Tuning a nanobody against a PucR helix-turn-helix domain

The target is a Streptomyces protein containing a PucR C-terminal helix-turn-helix domain, and the sequence used may cover only one domain of it. The binder is a 121-residue nanobody.

Target sequence: MRRAGQALRVPVRAGLGDVVPEVAEVRGSREDADLVLRVLGPEETVAAMEEVRARAVLLRLSELLGERRELAAGAWRDIMAYDAGHGTDYARTLVCWLDAGCDMARAARLLAVHPNTCRYRLRQARAQLGIDLDDPDERLVLWLQLRTLAGLRGANA

Starting nanobody: DVQLQESGGGSVQAGGSLTLSCTASGLTDDRYITGWYRQAPGKERELIATINKSGTEAYKDSVQGRFIITRDNTGDNTKSTVTLQMNRLKPEDTAVYYCNTRRPLSRSGTWGQGTRVTVSS

A model of the two together, with the target as the first chain:
Amino acid sequence: MRRAGQALRVPVRAGLGDVVPEVAEVRGSREDADLVLRVLGPEETVAAMEEVRARAVLLRLSELLGERRELAAGAWRDIMAYDAGHGTDYARTLVCWLDAGCDMARAARLLAVHPNTCRYRLRQARAQLGIDLDDPDERLVLWLQLRTLAGLRGANA
Amino acid sequence: DVQLQESGGGSVQAGGSLTLSCTASGLTDDRYITGWYRQAPGKERELIATINKSGTEAYKDSVQGRFIITRDNTGDNTKSTVTLQMNRLKPEDTAVYYCNTRRPLSRSGTWGQGTRVTVSS
Repeated sequence: MRRAGQALRVPVRAGLGDVVPEVAEVRGSREDADLVLRVLGPEETVAAMEEVRARAVLLRLSELLGERRELAAGAWRDIMAYDAGHGTDYARTLVCWLDAGCDMARAARLLAVHPNTCRYRLRQARAQLGIDLDDPDERLVLWLQLRTLAGLRGANA
Repeated sequence: DVQLQESGGGSVQAGGSLTLSCTASGLTDDRYITGWYRQAPGKERELIATINKSGTEAYKDSVQGRFIITRDNTGDNTKSTVTLQMNRLKPEDTAVYYCNTRRPLSRSGTWGQGTRVTVSS
């Protein structure tokens, strides 16, 4: 298996605005080049697949999850509805905590709150919504759905 | 098939105590999370306390410090008994109380039949 992990680069030529993704020479997968272009931000100029692979994977997972009702169901919808109905910030708090590797101090810094505030919010999310944050499968699926279906990130959410 | 048997409800004066019990059978492993819910007349059913496989407890603010959830399931992964000790009861605690036990990621789980609790002033 010789082709695993091959990078595909999308070179950019200088032009109006300096940020114009283009394909100068493509001998790899056209599908990979198209995927890279879909995940690049408006100010990004060049990327290889390995540089944006996580974003590409999340984009494709977001599409799959959004197309399958059974995969889009779950606690993330309840959290978003609860926040909307009560003016709480549990969804962002959970994403910040999960993005921080479940480190309370890092999550609190991302949220710009005291760690005790962050602990309180997580306890309330468990108490109000019955989420089992100690179960690794429940954490992983919740994290994935918040990042993809809800489009949230801990930084700059 | 998971089956739940609830017990312990009844009437009590404000300030009193009651203990609810939820015995689950037919469990397939030790990963179930159990929650107590209540539904007051004219209100939606609300979660008030949970306990997971690690023994981590969570409580709604309105019952924090008054209610205690515990689980006794050592030795037999097919059965579990979860209790809710309700202290310093108030008239606003009057409701039908339900236990629910579920596997991780499941939202539906198995529900108990409901146990009425009445707190008179």

The site on the target combines a helical stretch (Tyr120 to Leu129), the following loop (Gly130 to Asp135), the next helix (Asp137, Glu138, Val141) and a patch from Gly74 to Asp78. Residues are numbered sequentially along each chain, not by an antibody scheme. All structures and binding outcomes here are computational predictions, and none has been measured.

Round 1. The nanobody takes Ser54Arg in CDR2 and Ser106Gly in CDR3. Ser54 only grazes the target's Asp134, and Ser106 has no steady contact. The variant ranks far worse than the start and cannot be placed on the target with confidence. Arginine's bulk or glycine's flexibility could unsettle either loop, but this pair does not separate them.

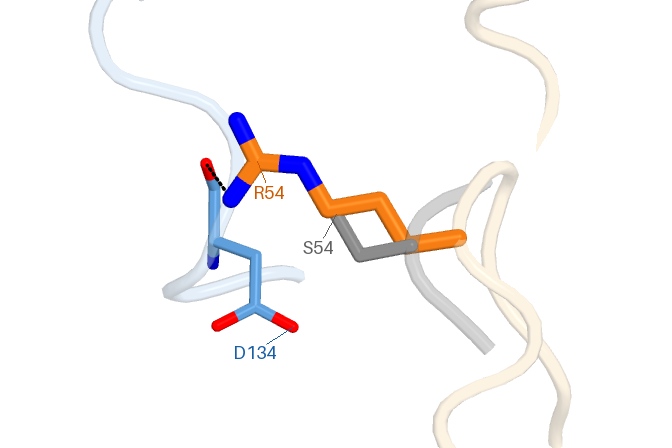
Ser54Arg beside target Asp134, with the old side chain gray, the new one orange and target residues blue. Each close-up shows one of several predicted models, with close polar atoms joined by dashes; the text follows the consensus of the predictions, so the two can differ.

Round 2. Ile33Val in CDR1 comes with Leu105Asn in CDR3. Ile33 rests against the target's Asp132, while Leu105 lies across Asp137, Glu138 and Val141 and hydrogen-bonds to Glu138 through its backbone. This pair ranks far worse, with no reliable binding geometry. Both swaps remove nonpolar surface, which may loosen the fit.

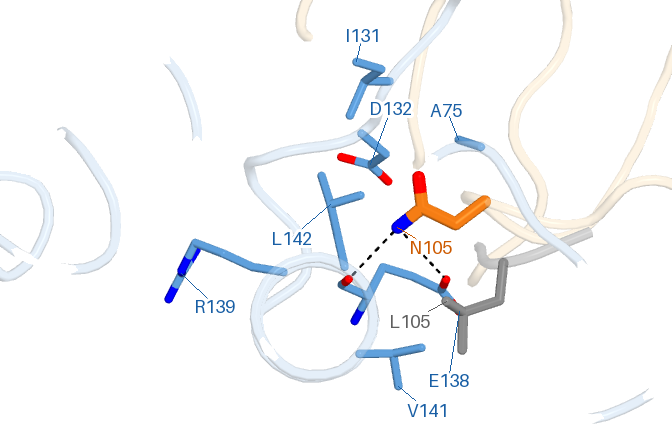
Leu105Asn among target residues including Glu138 and Val141.

Round 3. Ser54Arg is tried alone, replacing the serine at the edge of the target's Asp134. It ranks worse, and its placement is again uncertain. A nearby acid is evidently not enough to favor arginine, perhaps because this CDR2 turn needs a small residue. The start remains the running best.

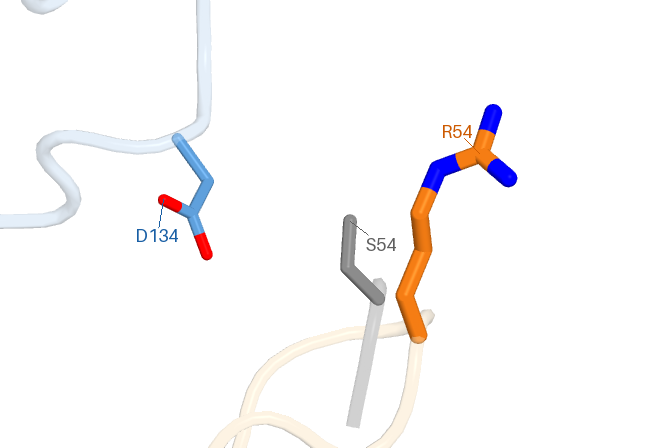
Ser54Arg near target Asp134, laid onto the earlier design's pose.

Round 4. The swaps are Thr56Arg and Tyr59Phe, both in CDR2. Thr56 hydrogen-bonds to the target's Asp134, and Tyr59 brushes Ala127. The design ranks better, and both swaps are carried forward. Arg56 forms a salt bridge with Asp134 and lies against the target's Arg126 despite their like charges. Phe59 still only brushes Ala127, and the nanobody's Lys60 loses its hydrogen bond to Gln128. The salt bridge is a plausible source of the gain, though it is not isolated.

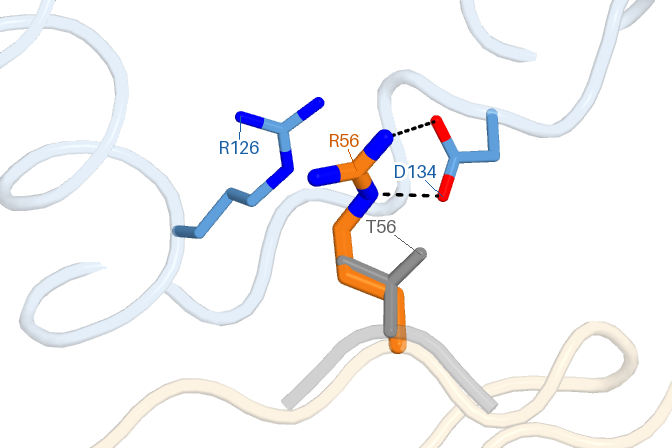
Thr56Arg with target Arg126 and Asp134.

Round 5. Asn52Arg and Ala58Leu enlarge two CDR2 side chains. Asn52 hydrogen-bonds to the target's Asp132 and Asp134, and Ala58 sits against Arg126 and Ala127. The result ranks far worse than the running best, without a dependable pose. Arginine may overshoot acids that the compact asparagine reaches neatly, or leucine may suit the helix face poorly.

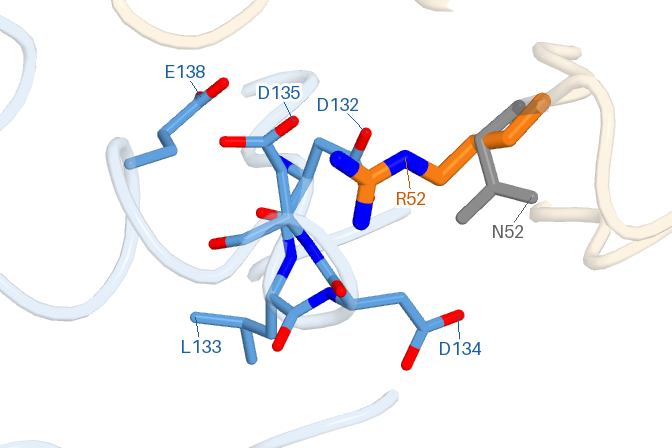
Asn52Arg near target Asp132, Asp134 and Asp135, laid onto the earlier design's pose.

Round 6. Asp30Arg in CDR1 accompanies the reversion Arg56Thr. Asp30 has no lasting target contact, whereas Arg56 pairs with the target's Asp134 and touches Arg126. The variant ranks far worse. Arg30 finds no partner, and Thr56 meets Asp134 with a hydrogen bond in place of the salt bridge. That fits a useful role for Arg56, although Arg30 could also do harm indirectly.

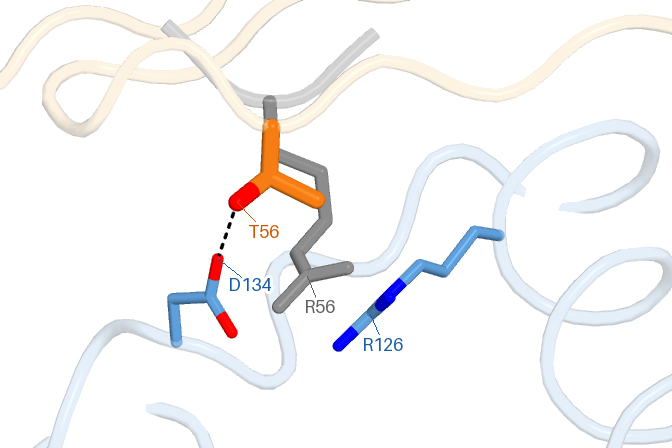
Arg56Thr with target Arg126 and Asp134.

Round 7. CDR3 receives Arg102Tyr and Arg107Lys. Arg102 forms a salt bridge with the target's Glu138 and a hydrogen bond to the Gly130 backbone. Arg107 pairs with Asp78 and leans on Gly74. The pair ranks far worse, and no convincing complex emerges. Tyrosine gives up the charge and lysine offers fewer hydrogen-bond donors than arginine, so either could contribute.

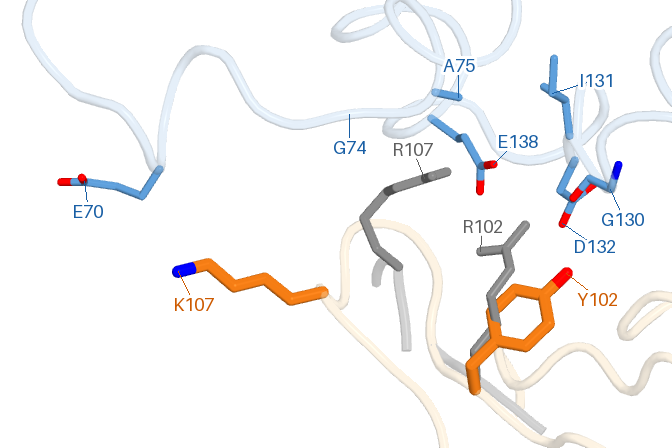
Arg102Tyr and Arg107Lys near target Gly74, Gly130 and Glu138, laid onto the earlier design's pose.

Round 8. Arg56Tyr is combined with Ala58Leu. Arg56 reaches the target's Asp134 and Arg126, while Ala58 touches Arg126 and Ala127. Again the design ranks far worse, with its position unresolved. Tyrosine cannot form the salt bridge, which may explain the drop. Leu58 has now appeared in two poorly ranked designs, but never alone.

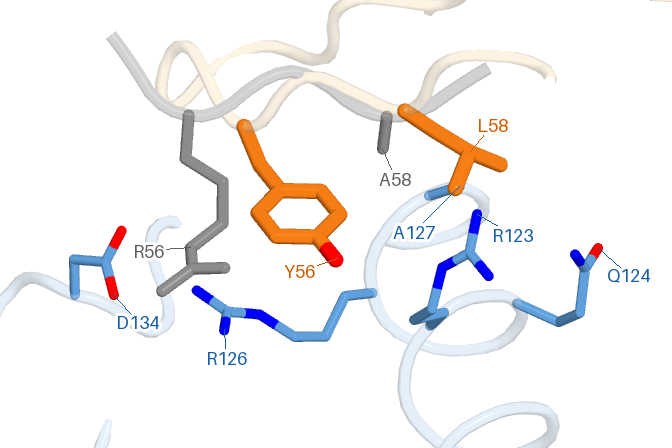
Arg56Tyr and Ala58Leu near target Arg126, Ala127 and Asp134.

Round 9. Arg102Asn and Pro104Arg shift a positive charge along CDR3. Arg102 engages the target's Glu138 and Gly130, and Pro104 rests on Asp135. This ranks far worse and yields no trustworthy pose. Net charge is unchanged, so the position of the charge, the shape proline gives the loop, or both probably matter.

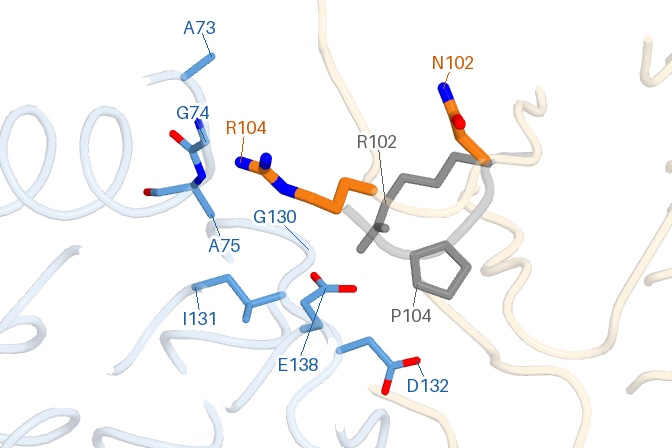
Arg102Asn and Pro104Arg near target Gly130, Asp132 and Glu138, laid onto the earlier design's pose.

Round 10. Ala58Glu comes with the reversion Phe59Tyr. Ala58 lies against the target's Arg126 and Ala127, and Phe59 skims Ala127. The design ranks better and becomes the running best, keeping both swaps. Glu58 and Tyr59 touch the same residues as their predecessors. Elsewhere, the nanobody's Ser54 gains a hydrogen bond to Asp134, Lys60 regains its bond to Gln128, and Arg107 meets Ala75. A negative charge may ease the closeness of the nanobody's Arg56 to the target's Arg126, but the restored tyrosine could share the credit.

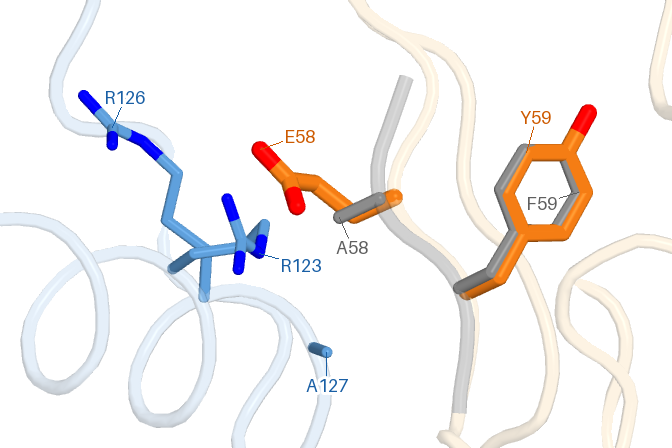
Ala58Glu and Phe59Tyr with target Arg123, Arg126 and Ala127.

Round 11. Pro104Gly removes the CDR3 ring that rests on the target's Asp135. It ranks worse. Gly104 makes only glancing contact with Glu138, and neighboring Leu105 loses both its contact with Asp137 and its backbone hydrogen bond to Glu138. Proline probably holds the loop in a shape that presents Leu105 to the target.

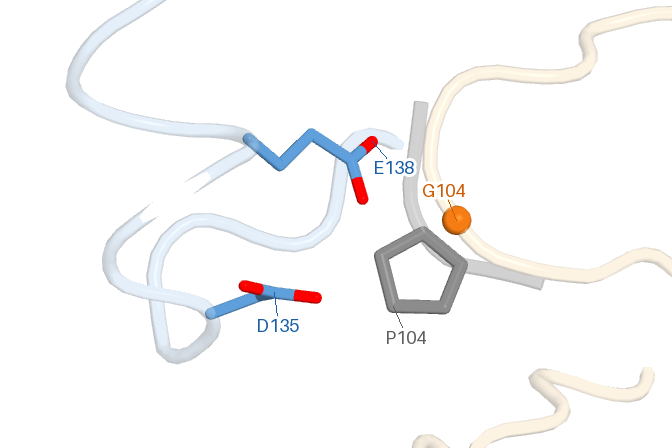
Pro104Gly with target Asp135 and Glu138.

Round 12. Arg56Gln and Pro104Arg replace the residues that pair with the target's Asp134 and lie on Asp135, respectively. The variant ranks far worse, and its docking is uncertain. Glutamine lacks the charge for a salt bridge and arginine lacks proline's rigidity, so both are plausible causes.

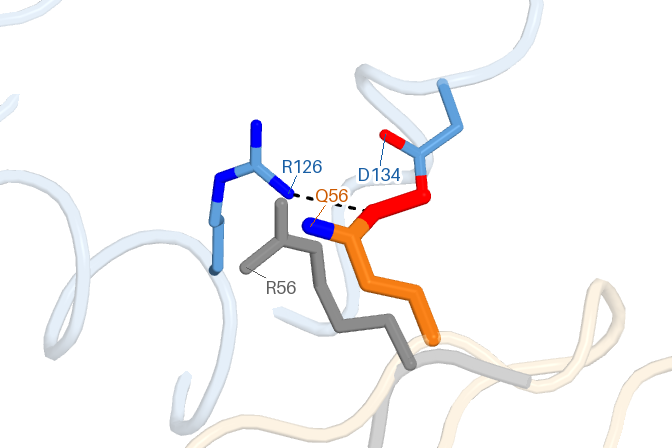
Arg56Gln with target Arg126 and Asp134.

Round 13. Arg31Gly in CDR1 is paired with Pro104Lys. Arg31 forms salt bridges with the target's Asp135 and Asp137, and Pro104 also touches Asp135. This too ranks far worse, with no well-defined pose. A lysine near the same acids apparently cannot make up for losing the arginine and the proline together.

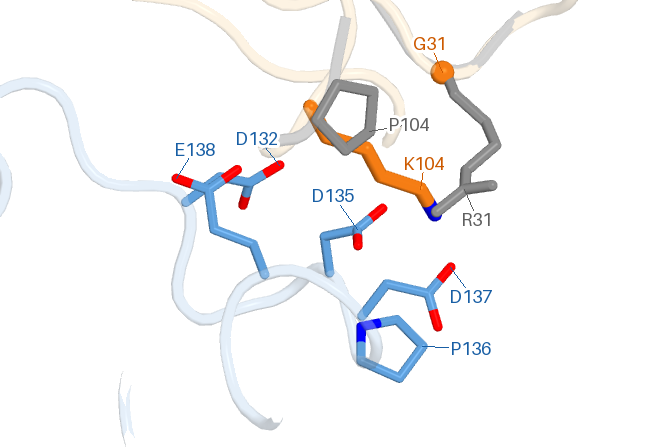
Arg31Gly and Pro104Lys near target Asp135, Asp137 and Glu138, laid onto the earlier design's pose.

Round 14. Ile33Leu moves the branch point of the CDR1 side chain lying against the target's Asp132. It ranks better and is carried forward. Leu33 keeps that contact, and the nanobody's Arg107 gains a hydrogen bond to the target's Gly130 backbone. Leucine's shape may let CDR3 settle closer, though the contacts at position 33 do not themselves explain the gain.

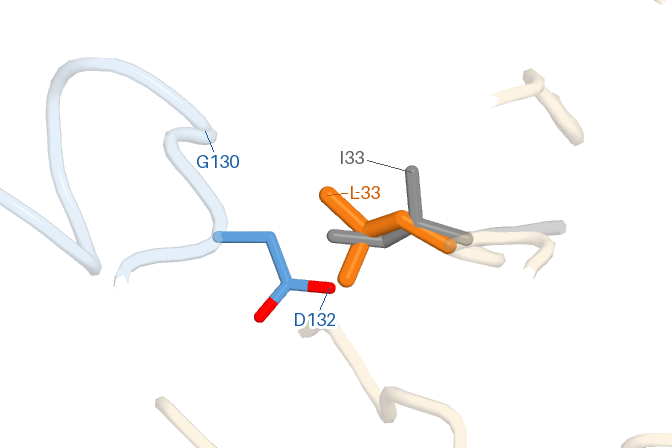
Ile33Leu with target Gly130 and Asp132.

Round 15. Arg102Ser shortens the CDR3 side chain that reaches the target's Glu138 and the Gly130 backbone. The design ranks far worse. Ser102 holds no steady contact, and a new touch between the nanobody's Pro104 and Glu138 does not compensate. This lone swap suggests that arginine's reach and charge both matter, consistent with the tyrosine and asparagine variants.

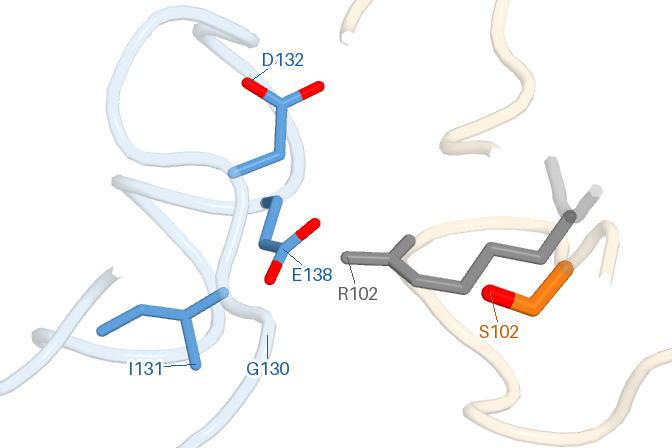
Arg102Ser with target Gly130, Ile131, Asp132 and Glu138.

The overall best is the round 14 design, carrying Ile33Leu, Thr56Arg and Ala58Glu. It ranks far better than the start and has a confidently predicted interface, in which Glu58 also forms a salt bridge with the target's Arg126.

Final nanobody: DVQLQESGGGSVQAGGSLTLSCTASGLTDDRYLTGWYRQAPGKERELIATINKSGREEYKDSVQGRFIITRDNTGDNTKSTVTLQMNRLKPEDTAVYYCNTRRPLSRSGTWGQGTRVTVSS

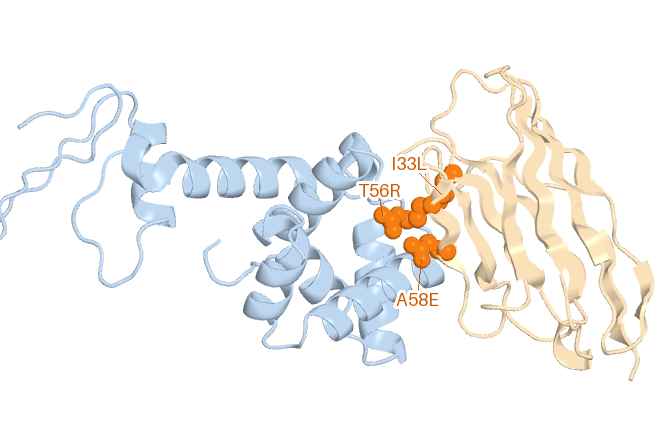
The final complex, with the target pale blue, the nanobody pale orange and side chains that differ from the start as orange spheres.

For this target, the predictions favor precisely placed arginines facing its acids. The clearest case is the nanobody's Arg102 at Glu138, followed by Arg56 at Asp134. Arg31 at Asp135 and Asp137 and Arg107 at Asp78 fit the pattern, though neither is tested alone. The target's basic Arg126 appears to suit glutamate at nanobody position 58.

Around these charges, the predictions favor leucine at nanobody position 33 and proline at 104. The best design also keeps Leu105 against the target's Val141, and small polar Asn52 and Ser54 at the acidic loop. Its framework residues Lys60 and Asp61, never varied, hydrogen-bond to the target's helix at Tyr120, Gln124 and Gln128.

The swaps to avoid most clearly are serine at 102, glycine at 104 and arginine at 54. Uncharged residues at 56, leucine at 58 and new positive charges at 30, 52 or 104 also rank worse, though only in paired swaps. Adding positive charge indiscriminately is not predicted to improve binding to this acidic site.